Engineer: The target is a bacterial HTH asnC-type domain-containing protein, with this sequence: MGKATIDATDRKILSLLIRNARMPFLEIARECGISGAAIHQRVKKMEESGVIRGFRLEVDPTALGYNVSAMIGIRINDPSMNFEIVDGLRRIPEVVECHFVTGKYNIWTRVYCVDHEHLMHTILDHILRVPGVSETETFISLSDSFGRQVSVRDLDQ

The starting design is a 63-residue minibinder: GIEVIEDDGKIVVLKMKVEPGSIKIFAWIADNYNVLFISAFKDEDGDVWAVVRMYKEPKPKKQ

In silico complex, binder last:
Amino acid sequence: MGKATIDATDRKILSLLIRNARMPFLEIARECGISGAAIHQRVKKMEESGVIRGFRLEVDPTALGYNVSAMIGIRINDPSMNFEIVDGLRRIPEVVECHFVTGKYNIWTRVYCVDHEHLMHTILDHILRVPGVSETETFISLSDSFGRQVSVRDLDQ
Amino acid sequence: GIEVIEDDGKIVVLKMKVEPGSIKIFAWIADNYNVLFISAFKDEDGDVWAVVRMYKEPKPKKQ
């Protein structure tokens, strides 16, 4: 398992694509001073190595009818069941993010629902019914102020 | 029913056993009040309980 090595040109490509994932490769090539074919090869290599995990649309959930979101901390009975519980949570479509965390709760999730009734159904009839889940704590999101990709570091500066 | 387990004049904590119809009560609370968090847990008998911490002042009404 080797981590892909990226160079200064790869970092510049990433910086441009983080700002605008639809930037034409010819424009990226101009900014980097190399050919469009070289950009394509570098992006392909970063995708194959897992440096680039993919390209995803960012969509306003309210435009899709999701008017409520929440963060949910989940306590589990037996930490040895971690993978089984995550698999149970994965089958709940409203759960879009799932992390193992330190602290009072073992698992942190983000959910999107159409309204508060849907949220309560998701918690009470689905999440709490996953075997091994003992307790939840739900923080209803008041606004999704921002999200963004991590900064591309320039360690050679 | 619904039990008030804490009330400091600004924030109230409610506890209730989850039964048929409870979801609509929680949804009504969340629609009309600013909820700080909701805890839900199973007891030894498999019954589900919920605790809601919320601001006592209701949300402003809009038309």

How does it sit on the target?

Analyst: All structures and outcomes here are predictions from evaluating modelled interfaces, not measurements. The binder's third strand pairs with a target strand: the backbones of Ile38, Ala40 and Lys42 hydrogen-bond to those of target Thr138, Thr136 and Ser134, respectively.

The binder's first helix lies against a target helix. Its Ile23 and Phe26 cover target Met120, while Ala27 and Ala30 rest against target His116. Binder Lys24 forms a salt bridge with target Glu117, and binder Asp31 hydrogen-bonds to His116.

Engineer: What does the first step, I23L in the binder's helix, do?

Analyst: I23L is predicted to be harmful. Ile23 nestles against target Glu117, Met120 and His121, but leucine yields no reliable bound arrangement. Both are hydrophobic and equal in size, so isoleucine's shape may matter. The starting design stays.

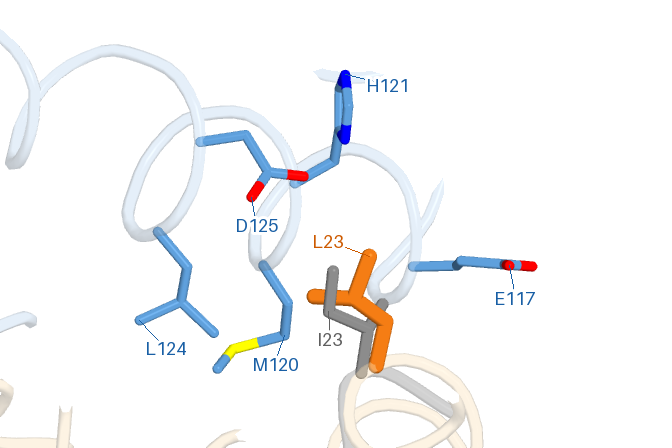
I23L beside target Glu117, Met120 and His121, with the old side chain gray, the new one orange and target residues blue. In every panel, a dashed line is a polar contact in that particular model; a bond that most other predictions lack is treated as absent in the text.

Engineer: What about A27Y in the helix together with A40Y in the strand?

Analyst: The pair is predicted to be very harmful and is dropped. Ala27 touches target His116 and Glu117, and Ala40 pairs with target Thr136. With both tyrosines, the binder cannot be placed with confidence. Crowding is plausible, though neither change can be blamed alone.

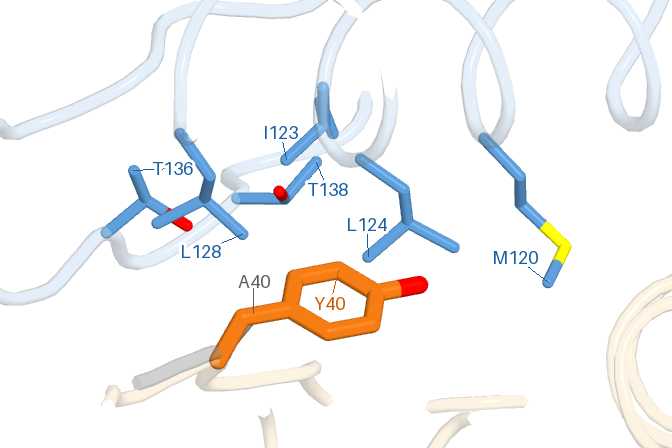
A40Y among target Ile123, Leu124, Leu128 and Thr136.

Engineer: And D31A with V35Y?

Analyst: These too are predicted to be very harmful, so the start remains the best design so far. Alanine cannot make Asp31's hydrogen bond to target His116, and tyrosine enlarges a loop residue that only grazes target Ile140. The resulting complex is too uncertain to show which matters.

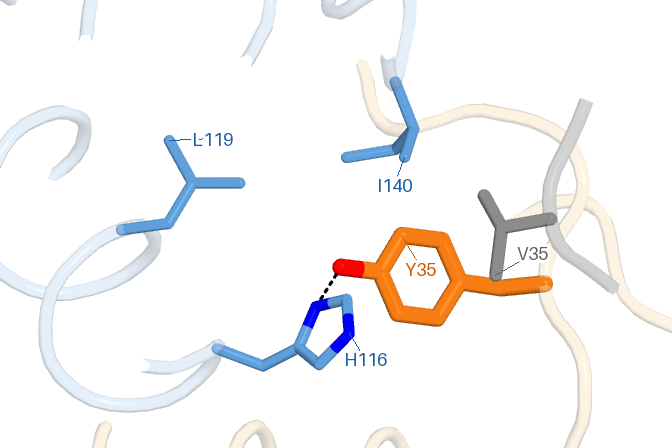
V35Y near target His116, Leu119 and Ile140.

Engineer: How does S39R, in the pairing strand, fare?

Analyst: It is predicted to be very helpful and is carried forward. Ser39 hardly reaches target Thr136 and Glu137, whereas arginine lies along Glu137 and forms a salt bridge with target Glu135. A long, positive side chain seems to suit this acidic strand face, despite the like charge of target Lys104 nearby.

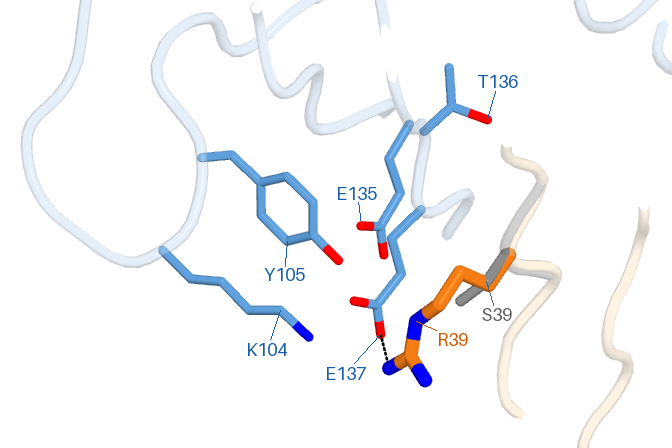
S39R with target Lys104, Glu135, Thr136 and Glu137.

Engineer: Further along that strand, what does K42T do?

Analyst: K42T is predicted to be harmless, with no real gain, so Lys42 stays. Threonine loses lysine's hydrogen bonds to the backbone of target Leu128 and Val133 but keeps the backbone pairing with Ser134. That suggests the side-chain bonds contribute little.

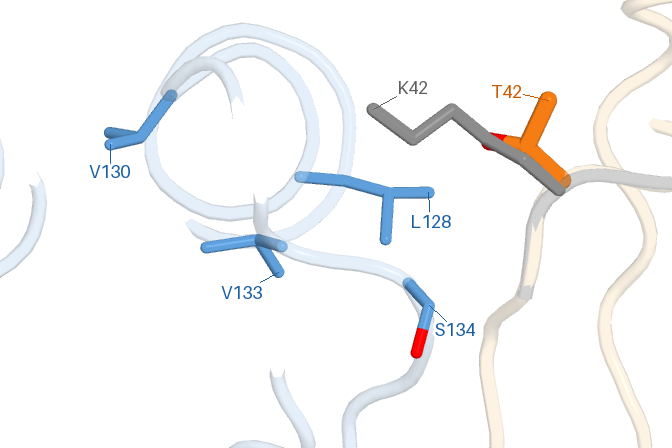
K42T beside target Leu128, Val133 and Ser134.

Engineer: What happens with R39H?

Analyst: Against the best design so far, it is predicted to be harmful. Histidine still hydrogen-bonds to target Glu135, but the salt bridge and the packing against Glu137 disappear. Being shorter and mostly neutral, it probably matches these glutamates less well. Arg39 is kept.

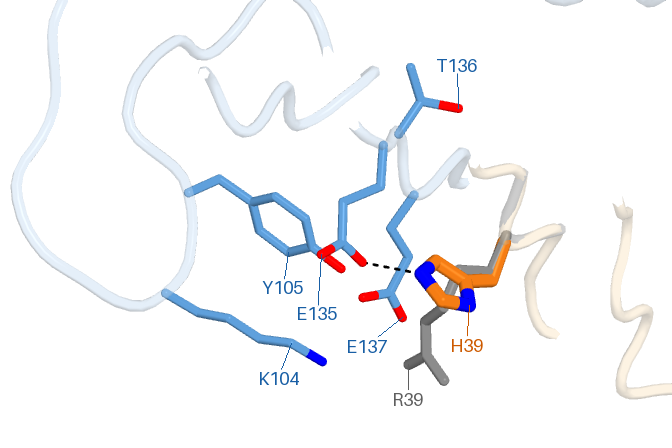
R39H with target Lys104, Glu135 and Glu137.

Engineer: Back in the helix, how about A27S?

Analyst: This change is predicted to be harmful, so Ala27 remains. Serine keeps alanine's contacts with target His116 and Glu117 and even adds a hydrogen bond to the Glu117 backbone. The contacts don't explain the loss, though serine's lower preference for helices could contribute.

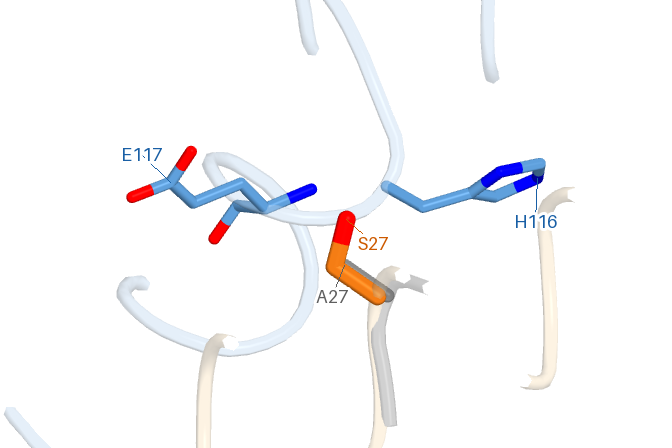
A27S against target His116 and Glu117.

Engineer: What comes of A40I?

Analyst: It is predicted to be harmless but no improvement, and is not adopted. Isoleucine preserves the backbone bond to target Thr136 and reaches target Leu124 and Leu128, while binder Ile23 also gains contact with Leu124. There appears to be room here, although extra hydrophobic contact alone brings no clear benefit.

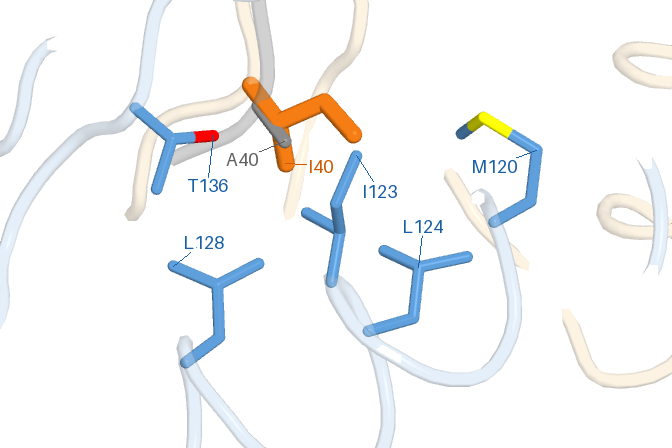
A40I near target Leu124, Leu128 and Thr136.

Engineer: And the charge reversal D31K?

Analyst: D31K is predicted to be very harmful and is discarded. The aspartate that hydrogen-bonds to target His116 is gone, and no dependable pose emerges. A carboxylate can accept a hydrogen bond from histidine and a charged lysine cannot, which may account for it.

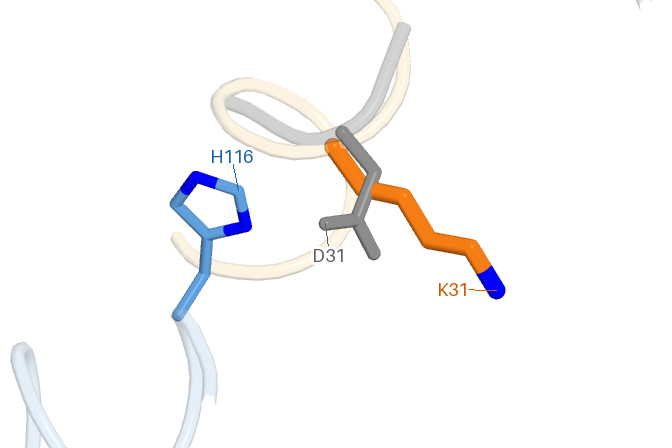
D31K beside target His116.

Engineer: What does L36F do in the third strand?

Analyst: It is predicted to be harmless, leaving things about level, so Leu36 stays. Leucine only brushes target Phe139, and phenylalanine merely skims Thr138 and Phe139. The position seems too peripheral for a ring to matter.

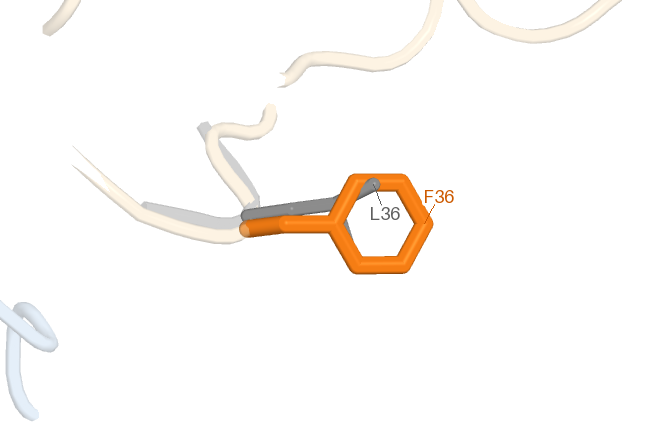
L36F, with no target residue close enough to be drawn.

Engineer: How do F37S and F41Y do together?

Analyst: The combination is predicted to be helpful, and both join Arg39 in the best design so far. Ser37 touches target Glu137 and Phe139, as Phe37 does, and Tyr41 keeps Phe41's contact with target Glu135. More polar side chains might suit this acidic face, but the unchanged partners don't explain the gain, and neither change can take the credit alone.

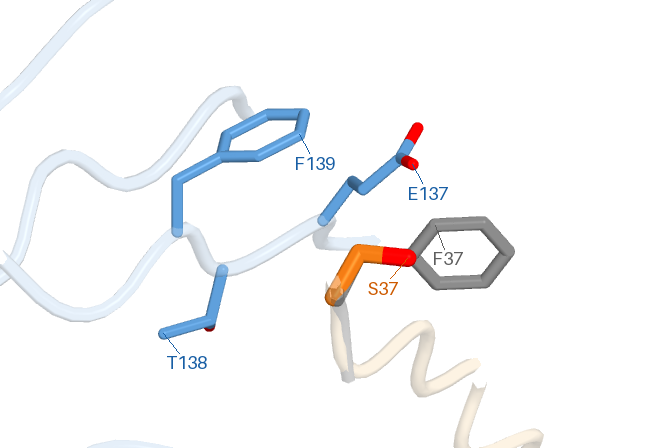
F37S beside target Glu137, Thr138 and Phe139.

Engineer: What about I23E combined with A27M?

Analyst: This step is predicted to be very harmful, and neither change is kept. Glu23 still meets target Met120 and His121, but loses Glu117 and sits near the negative Asp125. Met27 keeps target Glu117 and loses His116. Charge repulsion, bulk or both could be responsible, despite a new hydrogen bond from binder Ser37 to target Glu137.

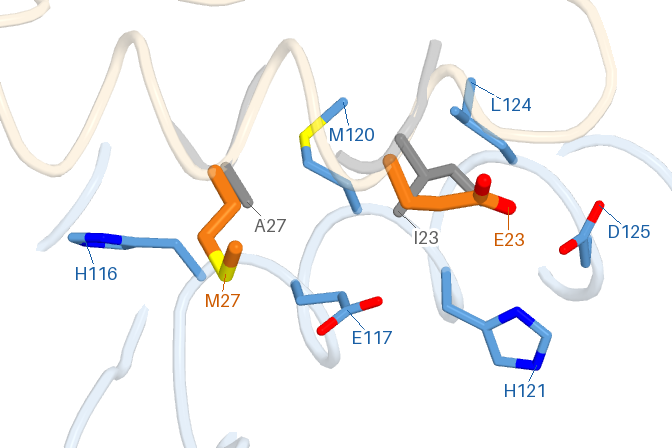
I23E and A27M with target His116, Glu117, Met120, His121 and Asp125.

Engineer: And K62H, in the binder's tail?

Analyst: K62H is predicted to be harmless, making essentially no difference. Neither residue holds a lasting contact with the target from this loop, which probably explains why. Lys62 stays.

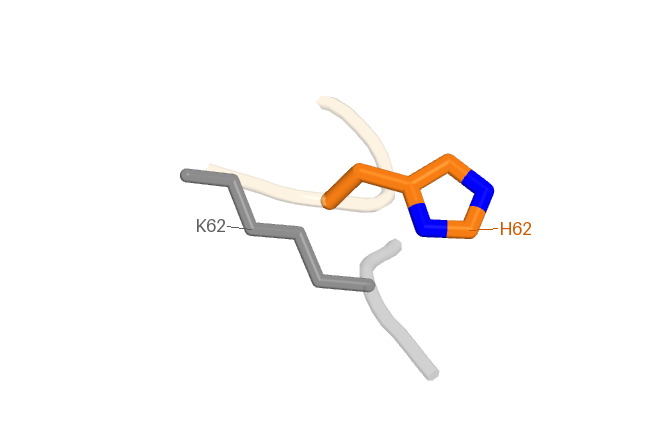
K62H, with no target residue near enough to appear.

Engineer: What is the effect of D31I?

Analyst: It is predicted to be very harmful, so Asp31 is retained. Isoleucine trades the hydrogen bond to target His116 for a glancing touch, although binder Ser37 again gains its bond to target Glu137. Every variant lacking Asp31 fares much worse, suggesting that its bond to His116 anchors the helix.

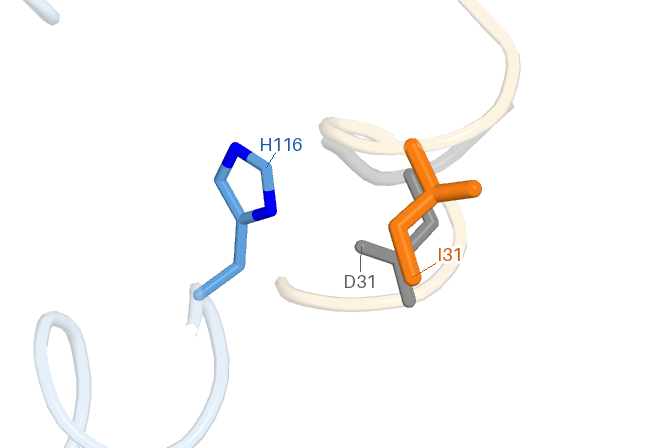
D31I next to target His116.

Engineer: How does A40H turn out?

Analyst: A40H is predicted to be helpful and is carried forward. Histidine keeps the backbone bond to target Thr136 and settles against target Ile123, Leu124 and Leu128. Ile40 lacks the Ile123 contact, so the ring may fit this space better. The bond from binder Ser37 to target Glu137 also appears, but it accompanies harmful changes too and is unlikely to be the whole explanation.

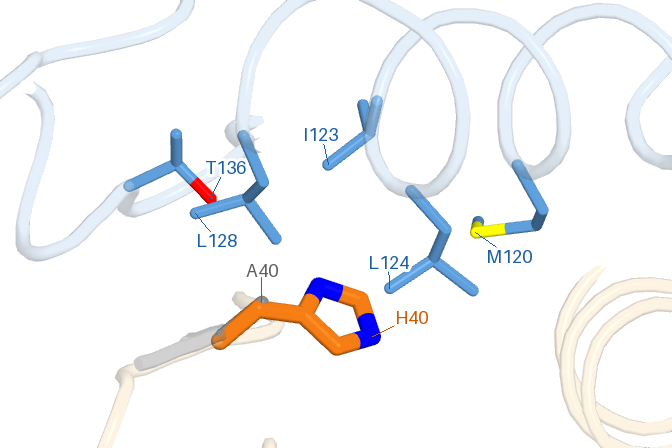
A40H among target Ile123, Leu124, Leu128 and Thr136.

Engineer: What does A30N do in the helix?

Analyst: It is predicted to be very harmful and is left out. Ala30 rests on target His116, and asparagine keeps that contact while adding target Ile140. The contacts offer no clear cause, but a larger, polar side chain may be costly in a snug spot.

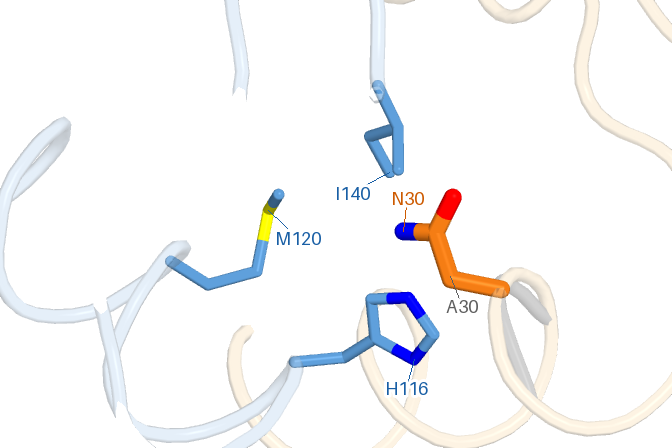
A30N near target His116, Met120 and Ile140.

Engineer: Which design is best overall?

Analyst: The one carrying F37S, S39R, A40H and F41Y. It is predicted to be far better than the start, with a confidently modelled interface. Its sequence is: GIEVIEDDGKIVVLKMKVEPGSIKIFAWIADNYNVLSIRHYKDEDGDVWAVVRMYKEPKPKKQ

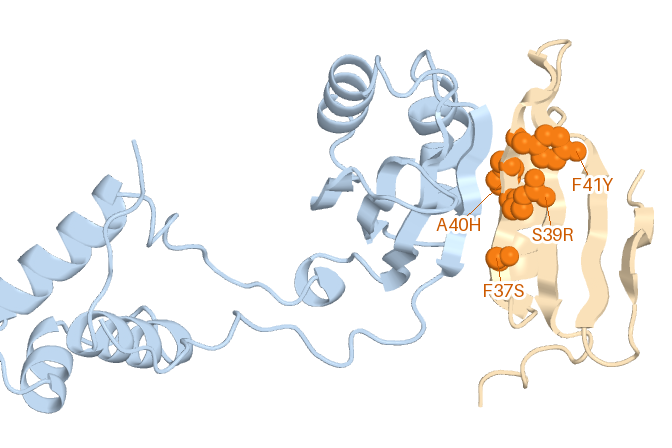
The whole final complex, with the target pale blue, the binder pale orange and side chains that differ from the start as orange spheres.

Engineer: So what does this target want from a binder?

Analyst: The predictions favor a strand paired with target Ser134 to Thr138, beside a helix covering target His116 to Leu124. On the binder's strand, they favor a long, positive Arg39 for target Glu135, and His40 against target Ile123, Leu124 and Leu128. Ser37 and Tyr41 are supported only as a pair, while binder positions 36, 42 and 62 tolerate the changes tried.

On the binder's helix, they favor hydrophobic Ile23, small alanines at 27 and 30, and Asp31 as a hydrogen-bond partner for target His116. Binder Val18, Phe26 and Ile38 add hydrophobic packing and Lys24 a salt bridge, though none of these is varied. The predictions argue against replacing Ile23 or Asp31, putting larger or more polar residues at 27 or 30, and giving up the reach and charge of Arg39.